# Mutating a minibinder against thymidylate kinase

The surface this binder covers on thymidylate kinase from *Bifidobacterium longum* subsp. *infantis* is mostly helical. Leucines and alanines form a hydrophobic patch, bordered by polar side chains and a connecting loop. The binder has 63 residues, arranged as an N-terminal loop and two helices.

Target sequence: MSGLFVSFEGVDGVGKTTQVERLRAYLEAQGRTVVVTREPGGTVLGKAIRQLLLHGVDGGAVDIAPRAEALLFAADRAQHVAETIRPALERGEVVITDRYLDSSLAYQAGGRELTPEEIRSLSMWATNNLLPDRTYLLDMDPALSHNRLEHAEDRMESAGSDFQSRTRQAFLDLAAAEPNRFHVIDASQSIEQVWSAIEADIQTLLRDNVADVDTVMARSGASTGAVTMGGVR

Starting binder: MSDPFDDIEVDDSDLRTIRRLIDEFNDIADDPAISSEEFREAAREAAALLQKLYDFFKRRRAQ

Modelled complex:
Amino acid sequence: MSGLFVSFEGVDGVGKTTQVERLRAYLEAQGRTVVVTREPGGTVLGKAIRQLLLHGVDGGAVDIAPRAEALLFAADRAQHVAETIRPALERGEVVITDRYLDSSLAYQAGGRELTPEEIRSLSMWATNNLLPDRTYLLDMDPALSHNRLEHAEDRMESAGSDFQSRTRQAFLDLAAAEPNRFHVIDASQSIEQVWSAIEADIQTLLRDNVADVDTVMARSGASTGAVTMGGVR
Amino acid sequence: MSDPFDDIEVDDSDLRTIRRLIDEFNDIADDPAISSEEFREAAREAAALLQKLYDFFKRRRAQ
Repeated sequence: MSGLFVSFEGVDGVGKTTQVERLRAYLEAQGRTVVVTREPGGTVLGKAIRQLLLHGVDGGAVDIAPRAEALLFAADRAQHVAETIRPALERGEVVITDRYLDSSLAYQAGGRELTPEEIRSLSMWATNNLLPDRTYLLDMDPALSHNRLEHAEDRMESAGSDFQSRTRQAFLDLAAAEPNRFHVIDASQSIEQVWSAIEADIQTLLRDNVADVDTVMARSGASTGAVTMGGVR
Repeated sequence: MSDPFDDIEVDDSDLRTIRRLIDEFNDIADDPAISSEEFREAAREAAALLQKLYDFFKRRRAQ
């Protein structure tokens, strides 16, 4: 069994936590070992770096070059990948992360004068080109997601309606650029309708995951008649 | 007055991680084999900010 890397993205208040837990339970019922993690929130460093950059340690914002800011968040991601994500994938486990590099693209590039391509290149370098196999983008009008906010973590996402709308659009632009990796889901639907869409999609991904293992084994030259150096595709 | 770091709990393992990243960025900043001066300067700035963060949490934990 090869590992499977899944990320959830979207503004806060769209129900990511509920869907992550449902997906975890579903995959465990299919016999998979599942690691659930998050960014930032999976490491103190990512949260601390964000607070430092926004507020400083003495109550003043830090005047830092945008590339230095991006390096700090990329380092947190690199550590998370090296210590948690990649080892689990190498064990053949499923990793579900609540936010990953697409959150940096959506939140940092749009507001920090760096292009999505620059932030993406840095993240790819920092993670040694590790992308999720699937990214579930839970999409909702920020005005609607405010009605569903419950407490402080969600309130970080409500810093301003213009910022929230730009962030949403940044996620949608990312999804349009990588339609094979992203699966965009209307999060204004009921919890059950959102789950039904995820369940249907993950079933196709699980079938392809088994097929990829079989194809890799056939191409390794373990099967008869394959060209050793190139393998049969 | 609310401190923006109040909901961030830092332990010794977190401090060691921050220290390791400071060292890594300083190694990049001082590595003559890395030809991009812009990249080395960005690493130096990142290390300096991490040092401020490290010193802040060290002081807070000592209180």

Each trial mutates the running best and is compared with it. Every structure here is computed rather than measured, as is every gain, loss or lack of change.

## Trial 1: L53A

L53A makes a far poorer predicted binder than the starting design. The leucine, in the binder's second helix, rests against target A48, I49 and L52. With alanine there, the binder cannot be placed reliably on the target. Alanine lacks the reach of leucine and probably leaves this hydrophobic spot unfilled. The starting design remains the running best.

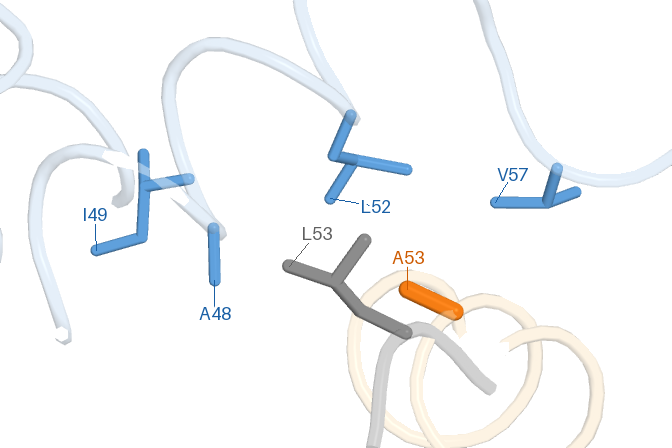
L53A, with the old side chain in gray, the new one in orange, and target A48, I49, L52 and V57 in blue. The close-ups each come from a single predicted structure, whose polar contacts are dashed; the description keeps to bonds found in a majority of the models.

## Trial 2: F56R

With F56R, predicted binding is essentially unchanged. Near the end of the second helix, phenylalanine lies against V57 in the target's loop, whereas arginine hydrogen-bonds to that residue's backbone. Elsewhere, some contacts form, including binder K52 with target V57, and others lapse, including binder L50 with target I49. The exchanges appear to balance, and F56 stays.

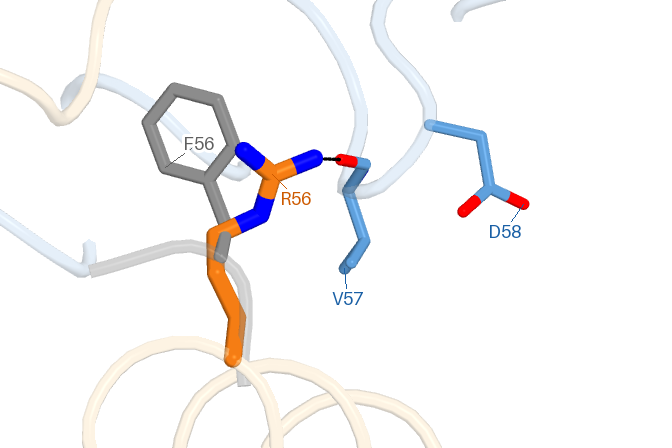
F56R beside target V57 and D58.

## Trial 3: L21Y

L21Y scores above the running best. In the first helix, the leucine contacts only target L45. Tyrosine keeps that contact, extends to target A75, A78 and Q79, and hydrogen-bonds to both the side chain and backbone of Q79. Binder A46 also picks up target L71.

Tyrosine plausibly suits this site because its ring can cover the small alanines while its hydroxyl finds a polar partner beside them. L21Y is carried forward.

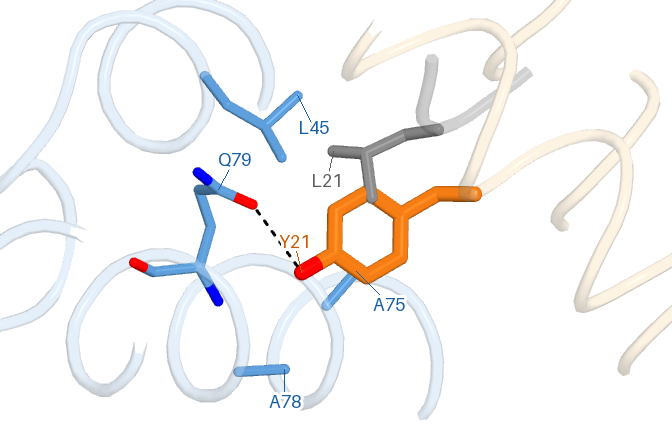
L21Y among target L45, A75, A78 and Q79.

## Trial 4: L53N

Predicted binding is far weaker with L53N. In the running best, this leucine meets target A48 and L52; the mutant has no dependable binding arrangement. Asparagine is close to leucine in size, but its amide is costly to bury without hydrogen-bond partners. Together with L53A, this suggests that the position needs both bulk and nonpolar character. The leucine is retained.

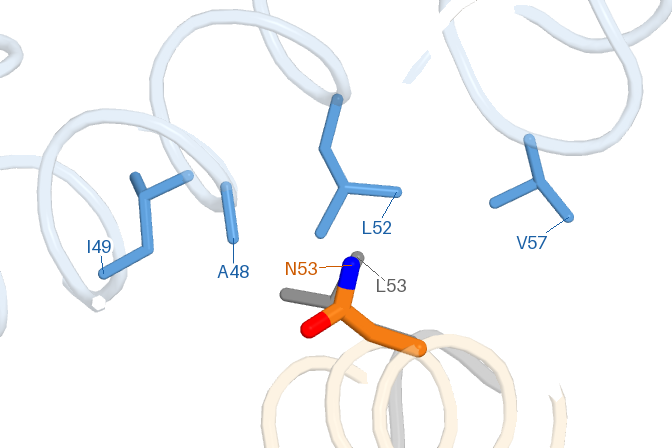
L53N with target A48, I49, L52 and V57.

## Trial 5: I18W

I18W leaves predicted binding about where it was. The isoleucine, in the first helix, only grazes target L45, while tryptophan settles against both L45 and A48. However, binder D14 loses target V44 and comes near the like-charged target E83, and binder T17 and R20 lose their interactions with target Q79. The larger ring may gain locally what its neighbors give up, and it is not adopted.

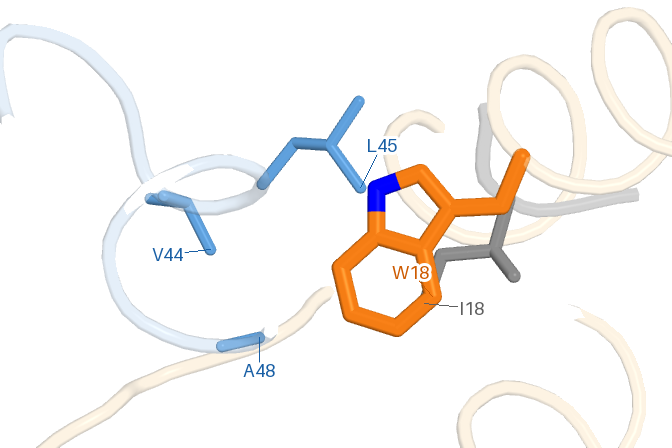
I18W next to target V44, L45 and A48.

## Trial 6: D14M/L49V

D14M/L49V is probably a poorer predicted binder. In the first helix, methionine contacts target V44, as the aspartate does. In the second, valine keeps leucine's contacts with target I64 and L72 but trades target V62 for L52. Binder I8 also parts from target K47, and binder T17 from target Q79.

Valine is shorter than leucine and less favorable in a helix, which could matter, but the effects of the two mutations cannot be separated. Neither is kept.

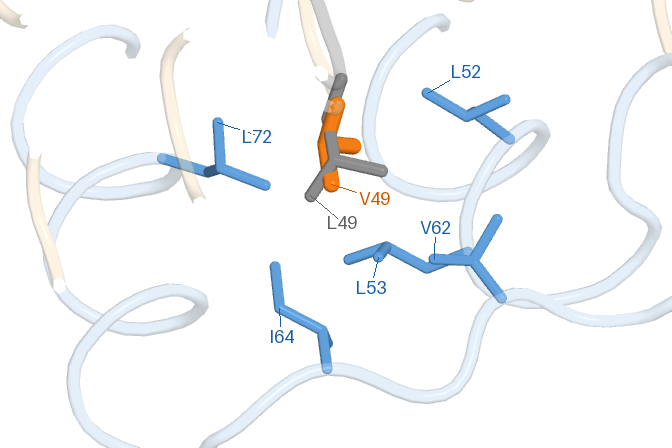
L49V with the target's L52, L53, V62, I64 and L72.

## Trial 7: Y21Q/L53K

Y21Q/L53K scores far below the running best. The binder is modelled in a different pose, giving up the tyrosine's interactions around target Q79 and the leucine's with target A48 and L52. Instead, Q21 brushes target R148 and L149, and K53 forms a salt bridge with target E150.

The pair removes an aromatic ring and puts a charge at a hydrophobic position, and either could dislodge the binder. A new salt bridge means little when the original interface is lost, and both mutations are dropped.

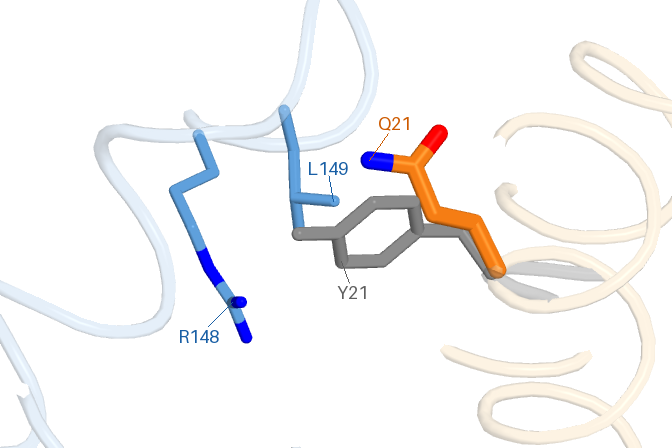
Y21Q near target R148 and L149, with the old binder laid onto the new pose.

## Trial 8: T17V/F39M

Predicted binding is improved by T17V/F39M. In the first helix, valine keeps threonine's contact with target Q79 and adds target L45. In the second, methionine takes over phenylalanine's contact with target L71.

Valine has a methyl where threonine has a hydroxyl, which should suit a neighboring leucine, and flexible methionine may fit more easily than a rigid ring. Either or both could account for the gain. The pair joins L21Y in the running best.

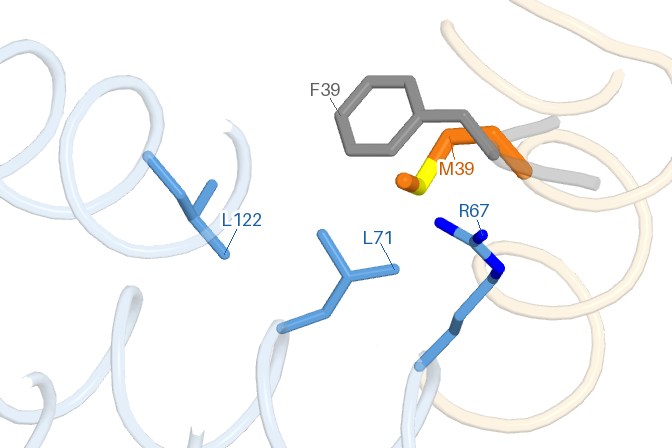
F39M with target R67, L71 and L122.

## Trial 9: E45Q/A46D

E45Q/A46D sharply reduces predicted binding. In the second helix, E45 contacts target A68 and hydrogen-bonds to the backbone of target A65, while A46 nestles against target L71 and L72. The mutant's placement is too uncertain for new contacts to be read. Burying a charged aspartate against leucines is a likely cause, although A46D is not tested alone. The running best stands.

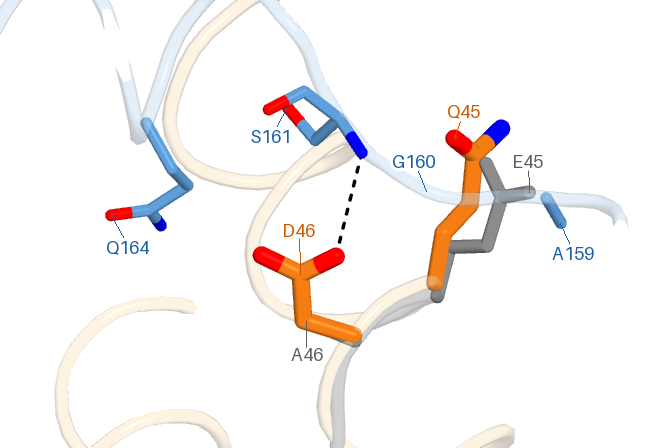
E45Q/A46D near target A159, G160, S161 and Q164, with the old binder laid onto the new pose.

## Trial 10: V17A

V17A scores about level with the running best. Valine sits against target L45 and Q79, which alanine scarcely reaches, but binder I18 now meets target L45 and may compensate. The valine's bulk therefore seems dispensable. The gain in trial 8 may owe more to M39 or to removing the threonine, though this trial cannot distinguish the two. V17 remains.

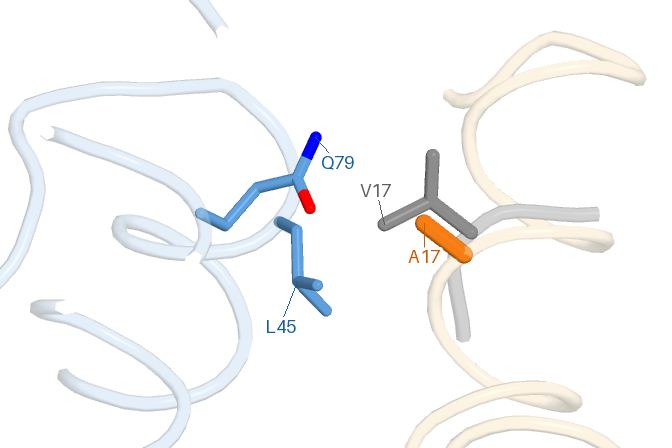
V17A beside target L45 and Q79.

## Trial 11: E38Y/L49Y

E38Y/L49Y has little net effect on predicted binding. Both positions lie in the second helix. At 38, a salt bridge with target R67 gives way to a glancing contact. At 49, tyrosine keeps target V62 and I64, adds target L52 and hydrogen-bonds to the backbone of target D63. A gain at one position may offset a loss at the other, or both may simply be tolerant. The pair is not carried forward.

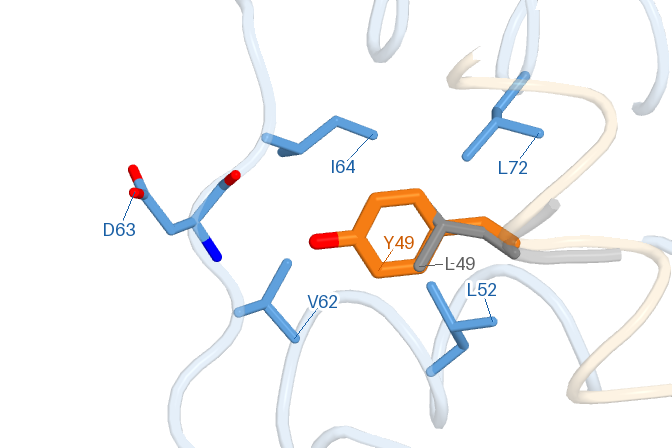
L49Y among target L52, V62, D63, I64 and L72.

## Trial 12: A42T

A42T gives weaker predicted binding. The alanine, in the second helix, faces target R67 and A68. Threonine retains both and reaches target L71, but binder M39 loses its own contact with L71, and binder L49 shifts from target V62 to L72. The branched, polar side chain may crowd a place where the helices approach closely, disturbing its neighbors. A42 is retained.

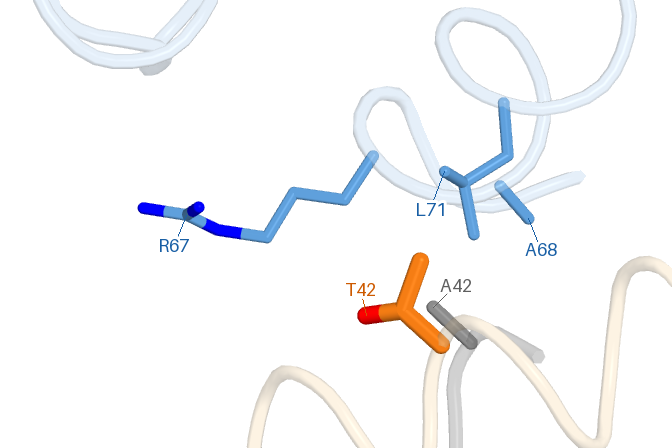
A42T with target R67, A68 and L71.

## Trial 13: A46F

A46F is a far poorer predicted binder. Alanine fits against target L71 and L72, whereas phenylalanine yields no trustworthy model of the complex. Since the ring is hydrophobic, the likely problem is space. A tight, nonpolar site would explain both this result and that of the aspartate-containing pair in trial 9. The alanine stays.

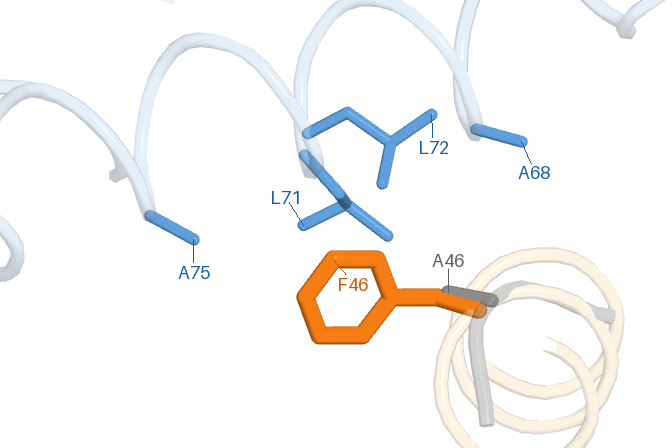
A46F with target A68, L71, L72 and A75.

## Trial 14: F5Y

Predicted binding is slightly stronger with F5Y. In the binder's N-terminal loop, phenylalanine touches target Q51 and V57. Tyrosine keeps Q51, gives up V57 and hydrogen-bonds to the backbone of target L52 and G56. Its hydroxyl seems to suit the exposed backbone at this edge of the patch, with the lost hydrophobic contact perhaps limiting the benefit. F5Y enters the running best.

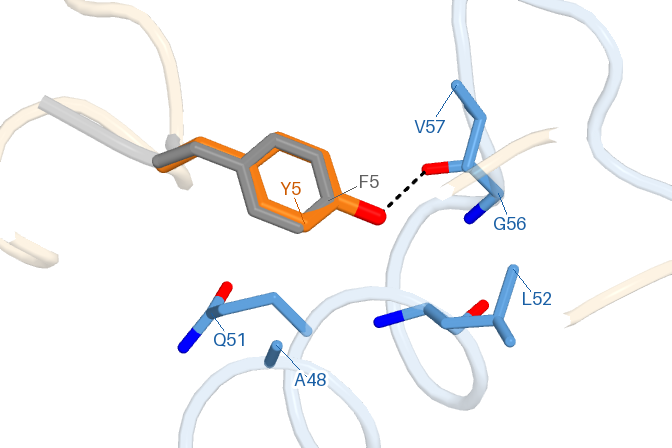
F5Y among target A48, Q51, L52, G56 and V57.

## Trial 15: E45L

With E45L, predicted binding holds roughly steady. Leucine preserves this second-helix position's contact with target A68 but loses the hydrogen bond to the backbone of target A65. Elsewhere, binder E38 forms a salt bridge with target R67, and binder F56 loses target V57. The glutamate appears unnecessary, which points further toward A46D as the problem in trial 9. E45L is not kept.

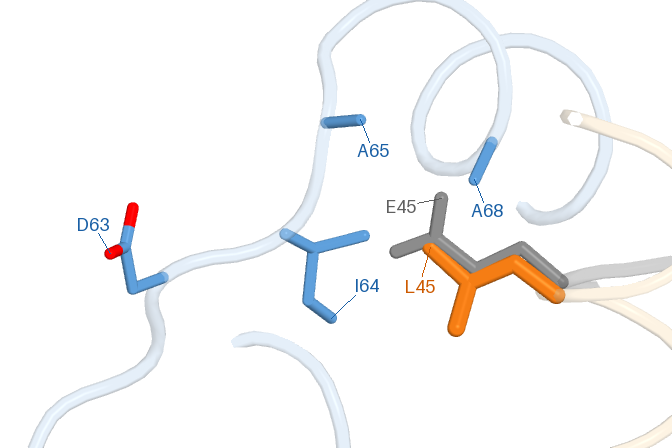
E45L beside target D63, I64, A65 and A68.

## The final design and what the target favors

The overall best carries F5Y/T17V/L21Y/F39M. It is a far better predicted binder than the starting design, and its interface is modelled with confidence.

Final binder: MSDPYDDIEVDDSDLRVIRRYIDEFNDIADDPAISSEEMREAAREAAALLQKLYDFFKRRRAQ

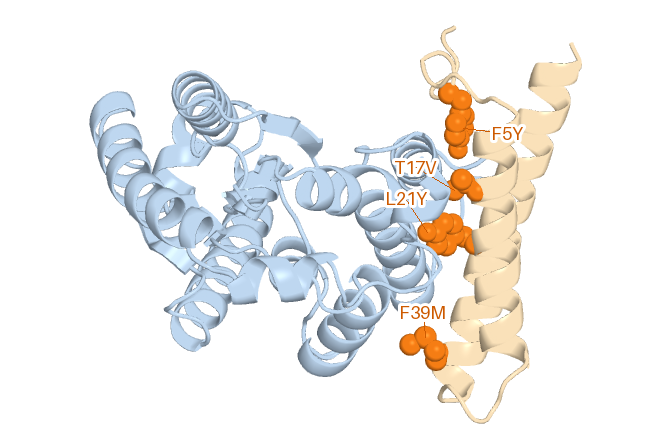
The final complex, with the target in pale blue, the binder in pale orange and the side chains of F5Y/T17V/L21Y/F39M as orange spheres.

The predictions favor a hydrophobic face whose side chains match the room available. Along the second helix, that means leucine at 53, near target A48, and alanines at 42 and 46, against the target helix spanning R67 to L72. Binder F25 and L50 also cover the patch, though neither is mutated here.

Where the patch meets polar groups, the predictions favor tyrosine: plainly at binder position 21, which hydrogen-bonds to target Q79, and slightly at 5, which reaches the target's backbone. Binder V17 and M39 are favored as a pair, although alanine serves about as well at 17. Positions 18, 45 and 56 tolerate the single substitutions tried, as do 38 and 49 when both become tyrosine, but without predicted gain.

The changes to avoid, by these predictions, are a small or polar residue at binder position 53, added bulk at 42 or 46, and probably a charge at 46 or 53.